Client: What is the target, and where does the nanobody sit?

Consultant: It is a secreted protein, or one domain of it. The site spans strands, loops and helical segments, mixing hydrophobic and polar residues. Every structure and change in binding here is a computer prediction, with no laboratory measurement behind it.

Client: The target sequence is: MKMRAIAGFAMIGLWGAIASAQAQDKVVQPQQTFSFMPNAYGCLSKDKFDSADQHAQAGEQQKMQEFFTGFQCIPAPEGAHFRVVQVVGHDVEFVNAANSDTQGLWTADRFIKQ

The starting nanobody is: QWQLVESGGGLVQAGGSLRLSCTASGFTISDYHVGWYRQTAGNEREWVAFILKSGFTLYADSVKGRFTISRDNAKNTVYLQMNSLKPEDTAVYYCAAANDDDLKNAHWGQGTPVTVSS

Modelled complex:
């Protein structure tokens, strides 16, 4: 069934996404390649990601959605490969795996699939 | 003043191609991150493709491999090349530009309709 896209500028369907990074066996490293977990997103800056994520974790969906309708954050595609540029705490800057870009979008390490 | 204008939409048969343009006036588009969005009747706008000031690009899964976003700074324009079009790509396509400062600098175009017939 092809339901229309749901709701609201890509509501971040955070079904069970509260689980911390799986196991912590692997720490995200600069230059690591990866794909995203489901329901991941990225934002234009670290500060914008941190603000959006604070709302997401607080269950404040309307406030979270404003970052998407305000063109500050976008859903992360699951079917692509990316490369870590830098890590600041749990925040991760990423670019496409296949290029030499040094500036990208920001996400959280919990969204990174090994 | 500050304006984004989309163009290049129209009617095309499935399997065909279109190139959309997003041209800025009143500001230099290369200083901005640019995104393409689309909206179908009765649904909310969905993100399609994104290009940072740095040239980093990102695509929604539904268009990856078929659509390409690019910049032509000499023409103050961002393009969306849409190949292998499908009926489900039918929508009004919008571009938006934002910089690193805050939401008040975001600019949205008024949209260009695209219809893909079977």
């Amino acid at each position: 069934m092809k339901m229309r896209a749901i709701a609201g500028f890509a509501m971040i369907g955070l079904w069970g996404a509260i689980a911390s990074a799986q196991a912590q066996d692997k720490v995200v490293q600069p230059q690591q390649t990866f794909s995203f977990m489901p329901n991941a997103y990225g934002c234009l800056s670290k500060d914008k990601f941190d603000s959006a994520d604070q709302h997401a974790q607080a269950g404040e969906q309307q406030k979270m959605q404003e970052f998407f309708t305000g063109f500050q954050c976008i859903p992360a595609p699951e079917g692509a490969h990316f490369r870590v540029v830098q890590v600041v705490g749990h925040d991760v800057e990423f670019v496409n795996a296949a290029n030499s870009d040094t500036q990208g979008l920001w996400t959280a390490d919990r969204f990174i699939k090994q | 003043q500050w304006q984004l204008v989309e163009s290049g939409g129209g009617l095309v048969q499935a399997g065909g191609s279109l190139r959309l343009s997003c041209t800025a006036s009143g500001f230099t588009i290369s200083d901005y991150h640019v995104g393409w969005y689309r909206q179908t009747a009765g649904n909310e706008r969905e993100w399609v493709a994104f290009i940072l000031k740095s040239g980093f690009t990102l695509y929604a899964d539904s268009v990856k491999g078929r659509f390409t976003i690019s910049r032509d700074n000499a023409k103050n324009t961002v393009y969306l090349q849409m190949n292998s079009l499908k009926p489900e790509d039918t929508a009004v396509y919008y571009c938006a530009a934002a910089n690193d400062d805050d939401l008040k600098n975001a600019h949205w175009g008024q949209g260009t309709p695209v219809t893909v017939s079977s």

Numbering runs sequentially along each chain, and all mutations are in the binder. What about leucine 58 to glutamine?

Consultant: Leu58, in CDR2, rests against target Ile74, Pro77 and Phe82. Predicted binding is weaker, with no reliable pose. A polar amide probably suits this oily patch poorly.

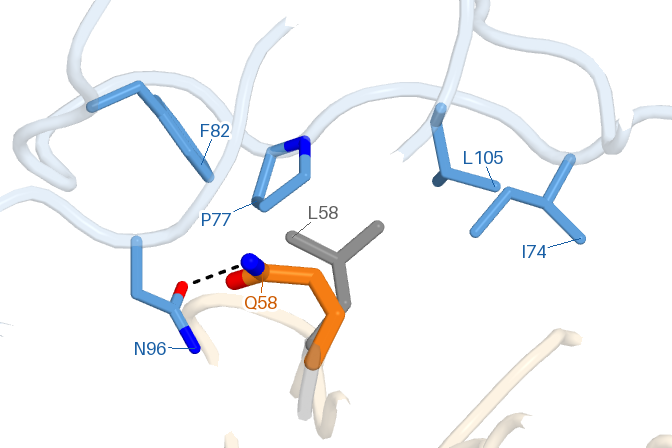
Leucine 58 (gray) to glutamine (orange), with target Ile74, Pro77 and Phe82 (blue). These views use one predicted model apiece and draw its polar contacts as dashes; a bond that most other predictions lack is treated as absent in the text.

Client: Leucine 52 to valine, with asparagine 99 to glycine?

Consultant: Leu52 in CDR2 meets target Gly104 and Leu105, while Asn99 in CDR3 grazes target Leu44. Predicted binding hardly changes. Val52 keeps only the Leu105 contact and Gly99 has no steady partner, so the lost contacts seem dispensable.

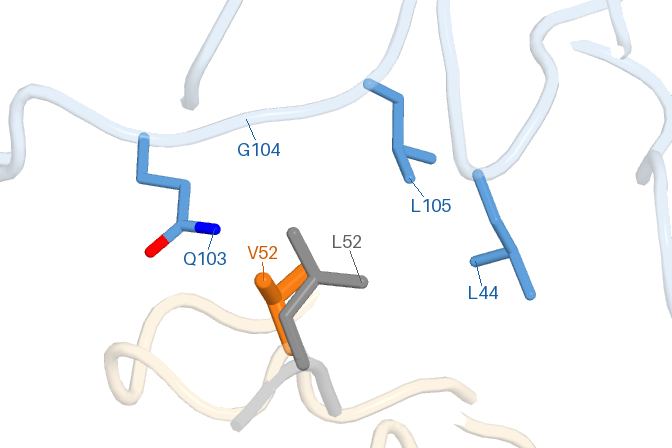
Leucine 52 to valine, with target Gly104 and Leu105.

Client: Tyrosine 59 to leucine?

Consultant: Tyr59, in CDR2, only brushes target Pro77. The variant performs similarly in silico, and leucine stays just as peripheral.

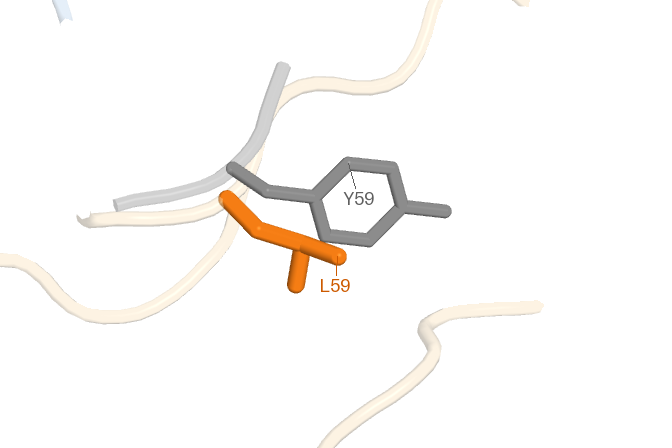
Tyrosine 59 to leucine, with no target residue close enough to draw.

Client: Leucine 58 to tyrosine?

Consultant: This puts a ring beside target Ile74, Pro77 and Phe82. It underperforms in silico. Tyrosine keeps Phe82 but trades the others for target Phe94, Asn96 and Leu105, perhaps being too bulky for leucine's place.

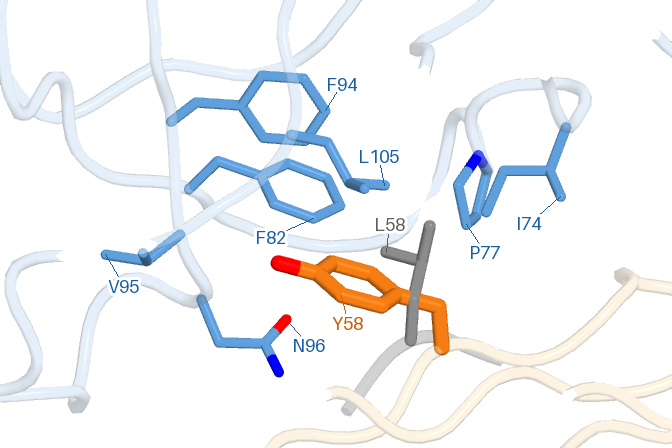
Leucine 58 to tyrosine, with target Phe82, Phe94, Asn96 and Leu105.

Client: Phenylalanine 50 to aspartate, with phenylalanine 56 to isoleucine?

Consultant: Both are in CDR2. Phe50 touches target Leu44, Phe71, Ile74 and Leu105; Phe56 touches target Phe94, Val95, Asn96 and Leu105. Predicted binding is far weaker, and the pose is uncertain. Burying a charge among hydrophobic residues is a plausible cause, though the mutations aren't separated.

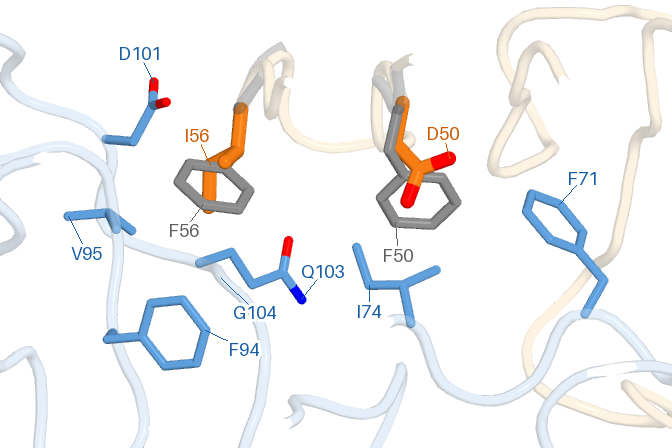
Phenylalanine 50 to aspartate and phenylalanine 56 to isoleucine, overlaid on the earlier pose, with target Phe71, Ile74 and Val95.

Client: Phenylalanine 56 to tyrosine, with asparagine 99 to serine?

Consultant: Phe56 lies along the target strand around Val95, and binder Asn99 skims target Leu44. The pair underperforms in silico, leaving no trustworthy contacts to explain why.

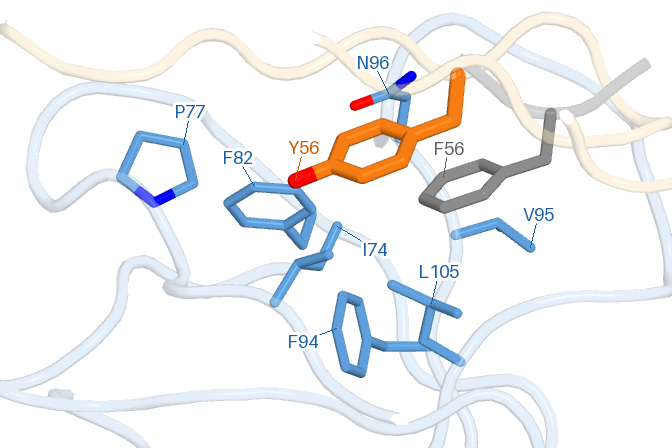
Phenylalanine 56 to tyrosine, with target Phe94, Val95 and Asn96.

Client: Phenylalanine 56 to proline?

Consultant: Besides covering that strand, Phe56 makes a backbone hydrogen bond to target Asp101. Predicted binding is weaker, without a settled pose. Proline restricts the backbone and lacks an amide hydrogen, which may disturb this loop.

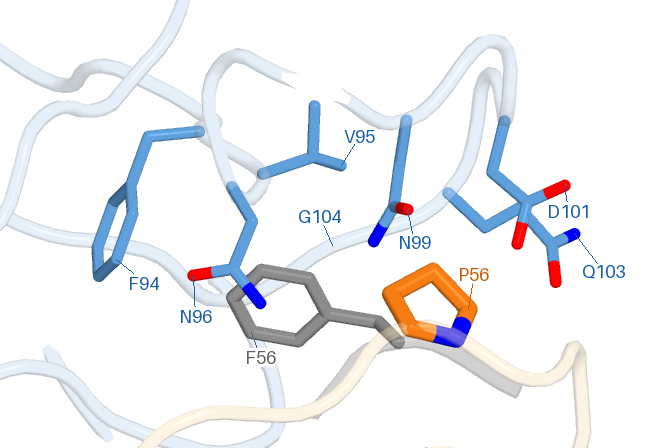
Phenylalanine 56 to proline, with target Val95, Asn96 and Asp101.

Client: Alanine 96 to arginine?

Consultant: Ala96, in CDR3, sits against target Phe71. This variant underperforms in silico. Arginine still touches Phe71, so the contacts don't explain it; its length may be awkward here.

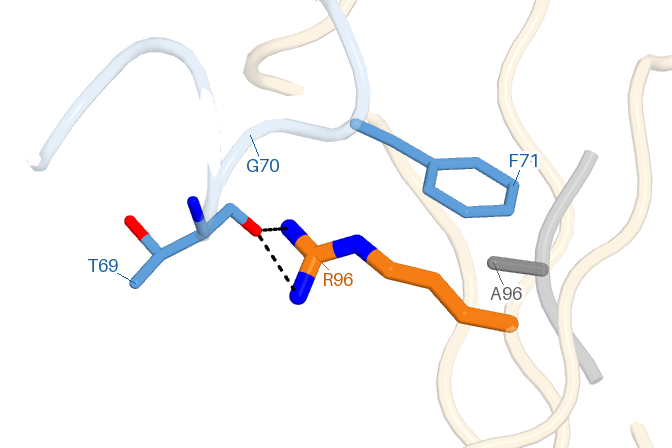
Alanine 96 to arginine, with target Thr69, Gly70 and Phe71.

Client: Phenylalanine 56 to isoleucine, with aspartate 101 to threonine?

Consultant: Phe56 covers the target strand, and binder Asp101 in CDR3 just reaches target Lys48. Predicted binding holds level. Ile56 touches target Val95, Asn96, Asn99 and Asp101, while Thr101 has no steady contact. Isoleucine's tolerance here casts further suspicion on the earlier aspartate at 50.

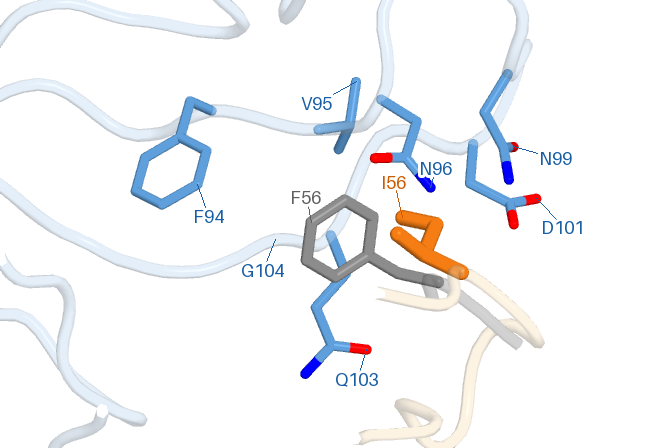
Phenylalanine 56 to isoleucine, with target Val95, Asn96, Asn99 and Asp101.

Client: Histidine 33 to isoleucine, with phenylalanine 56 to histidine?

Consultant: His33, in CDR1, contacts target Leu44, and Phe56 the same strand as before. Predicted binding is much weaker. With no dependable pose, neither mutation can be singled out.

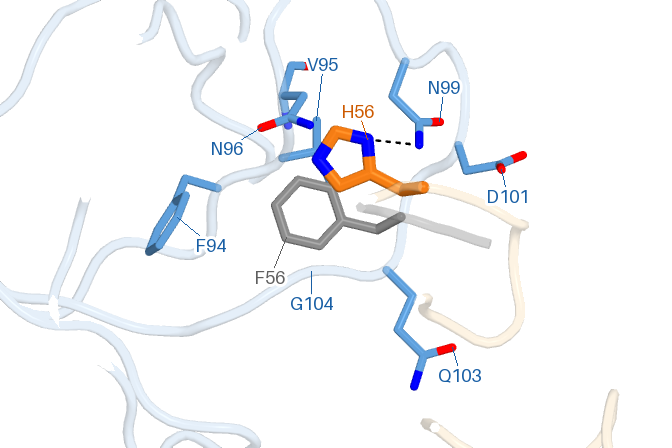
Phenylalanine 56 to histidine, with target Phe94, Val95 and Asn96.

Client: Alanine 96 to aspartate?

Consultant: Alanine's partner is again target Phe71. In silico the variant roughly matches the starting nanobody, still the best design so far. Aspartate keeps that contact, suggesting arginine's trouble is its size or positive charge.

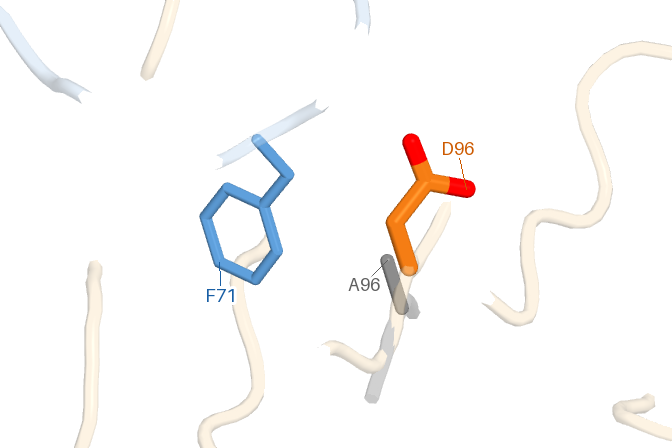
Alanine 96 to aspartate, with target Phe71.

Client: Phenylalanine 50 to methionine?

Consultant: Phe50 sits among target Leu44, Phe71, Ile74 and Leu105. Predicted binding is far stronger, making this the best design so far. Methionine retains the last three contacts. In the binder's framework, Tyr37 gains a hydrogen bond to the backbone of target Phe68, and Trp108 reaches target Gly70. A flexible hydrophobic chain may let the surfaces settle closer than a rigid ring does.

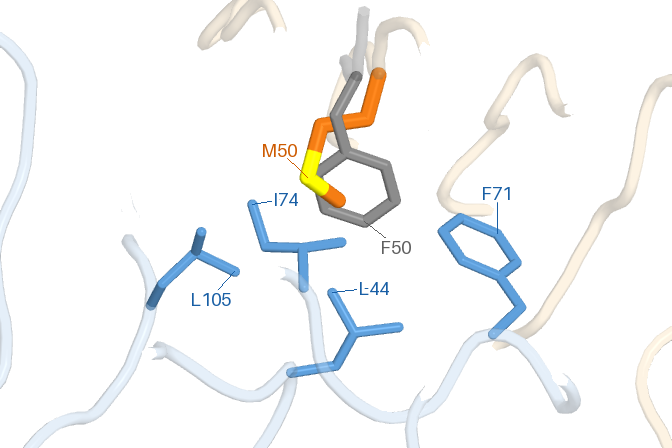
Phenylalanine 50 to methionine, with target Leu44, Phe71, Ile74 and Leu105.

Client: Keeping Met50, what about leucine 58 to isoleucine?

Consultant: Leu58 faces target Ile74, Pro77 and Phe82. The variant outperforms in silico and is carried forward. Isoleucine keeps those partners and adds target Leu105, while Met50 picks up target Leu44. Its branching may fit better in these particular surroundings.

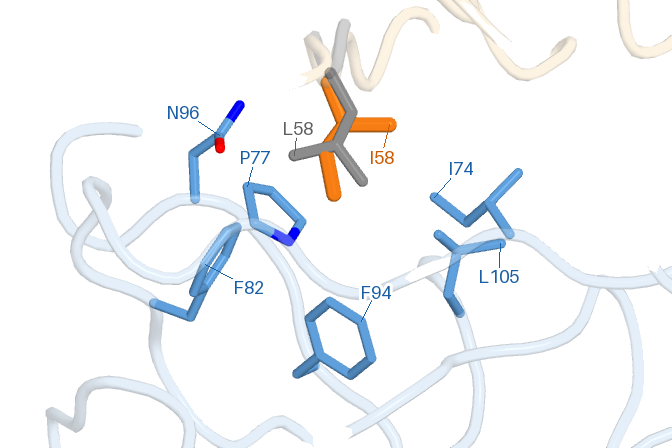
Leucine 58 to isoleucine, with target Ile74, Pro77, Phe82 and Leu105.

Client: Lysine 104 to arginine?

Consultant: Lys104, in CDR3, lightly touches target Lys48 and Gln72. Predicted binding is essentially unchanged. Arginine only brushes Gln72, consistent with a minor position.

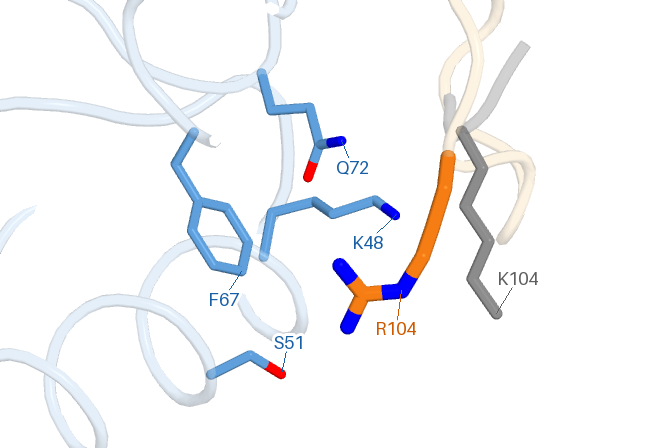
Lysine 104 to arginine, with target Lys48 and Gln72.

Client: Phenylalanine 56 to tyrosine, by itself?

Consultant: Phe56 now contacts target Val95, Asn96, Gly104 and Leu105. The variant underperforms by a wide margin in silico. Tyrosine exchanges Leu105 for target Asp101. Its hydroxyl may be hard to accommodate, though that small shift hardly explains so large a loss.

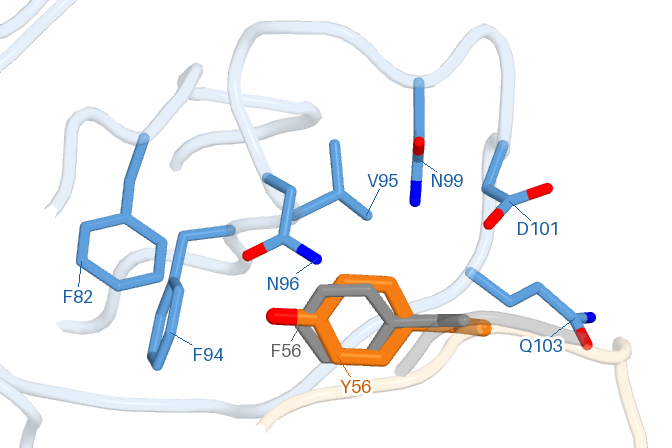
Phenylalanine 56 to tyrosine, with target Val95, Asn96 and Asp101.

Client: Leucine 103 to isoleucine?

Consultant: Leu103, in CDR3, currently leans on target Leu44 and Lys48. The two designs are about even in silico. Isoleucine keeps only Lys48, so the other contact seems to matter little.

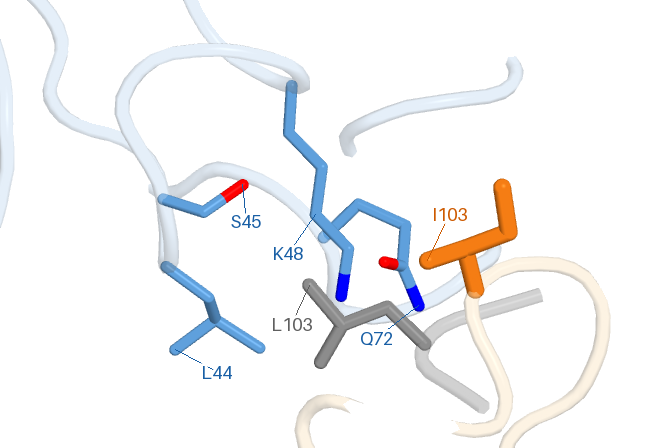
Leucine 103 to isoleucine, with target Leu44 and Lys48.

Client: Phenylalanine 56 to methionine, with alanine 98 to arginine?

Consultant: Phe56 touches target Val95, Asn96, Gly104 and Leu105; Ala98, in CDR3, touches only target Phe71. Predicted binding is stronger, and both mutations join the best design so far. Met56 keeps Val95 and Asn96. Arg98 reaches target Leu44, Lys48, Phe71 and Gln72, and hydrogen bonds to the target backbone at Gly70 and Phe71. Those bonds may outweigh repulsion from Lys48, but neither mutation can be credited alone.

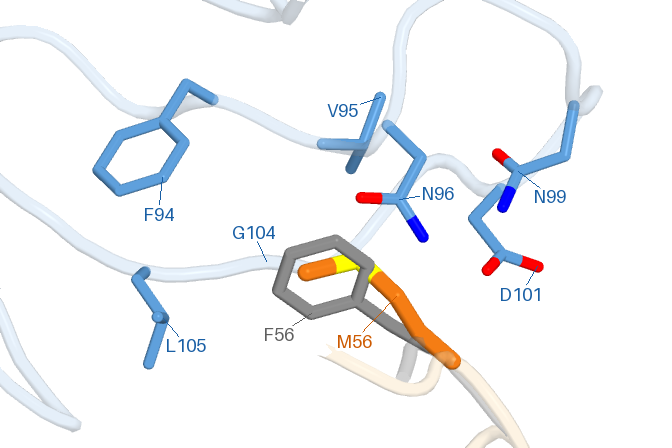
Phenylalanine 56 to methionine, with target Val95 and Asn96.

Client: Leucine 103 to glutamate?

Consultant: In this design Leu103 has no lasting target contact. Predicted binding stays about the same. Glutamate finds no partner either, which probably makes its charge harmless.

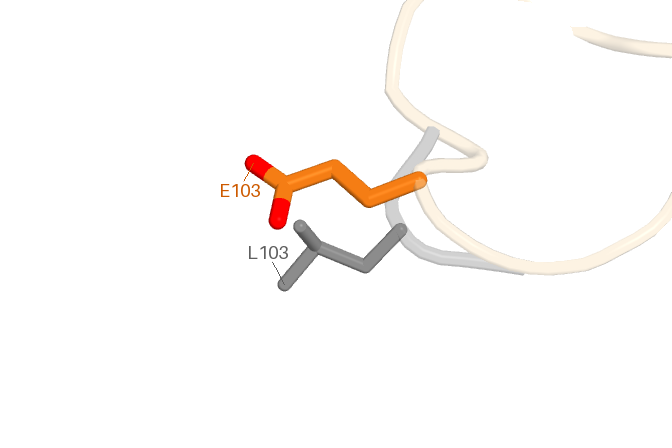
Leucine 103 to glutamate, with no target residue close enough to draw.

Client: Isoleucine 58 back to leucine?

Consultant: Ile58 now touches target Ile74, Pro77 and Phe82. The reversal makes little difference in silico, so isoleucine stays. Leucine contacts target Phe82 and Leu105. Isoleucine's earlier advantage apparently depends on the rest of the interface.

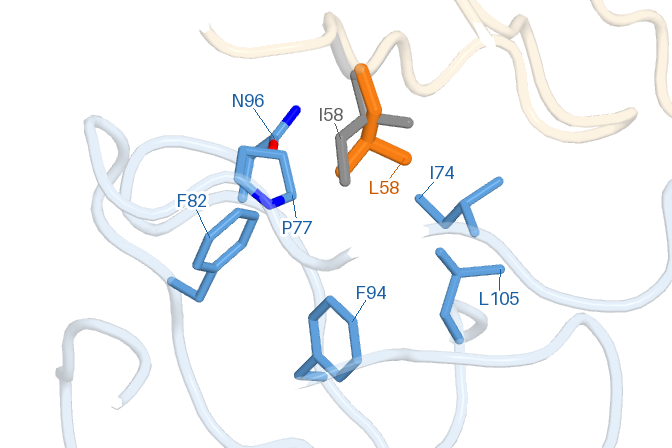
Isoleucine 58 to leucine, with target Ile74, Pro77, Phe82 and Leu105.

Client: Which design is best overall?

Consultant: The one with Met50, Met56, Ile58 and Arg98. Its interface is confidently modelled, and its predicted binding is far stronger than the starting nanobody's. Its sequence is: QWQLVESGGGLVQAGGSLRLSCTASGFTISDYHVGWYRQTAGNEREWVAMILKSGMTIYADSVKGRFTISRDNAKNTVYLQMNSLKPEDTAVYYCAARNDDDLKNAHWGQGTPVTVSS

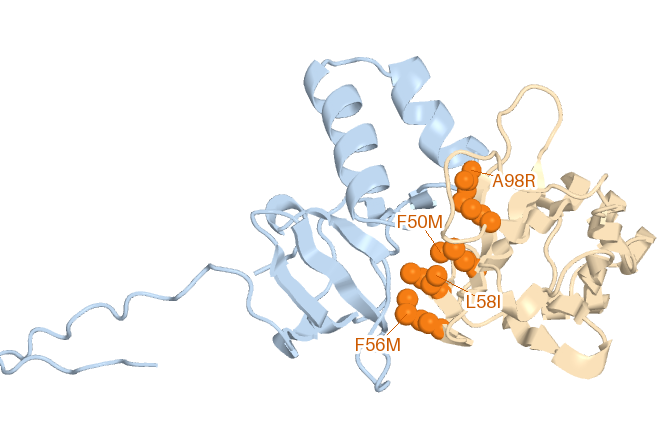
The final complex, with the target pale blue, the binder pale orange and the mutated side chains as orange spheres.

Client: So what does this target want from a binder?

Consultant: The predictions favor hydrophobic, nonaromatic side chains at two CDR2 positions. The clearest preference is methionine at 50, against target Leu44, Phe71, Ile74 and Leu105. Position 58 suits isoleucine or, depending on context, leucine, beside target Phe82. They also favor methionine at 56, along target Val95 and Asn96, paired with arginine at 98, which bonds to the target backbone. Framework aromatics surround these contacts, with Tyr37 and Trp108 on target Phe71 and Trp47 on target Ile74, though no variant tests them. Binder positions 59, 103 and 104 appear tolerant.

The predictions argue against glutamine or tyrosine at 58, tyrosine or proline at 56, and arginine at 96. Aspartate at 50, histidine at 56 and isoleucine at 33 are also suspect, although each appears only alongside another mutation.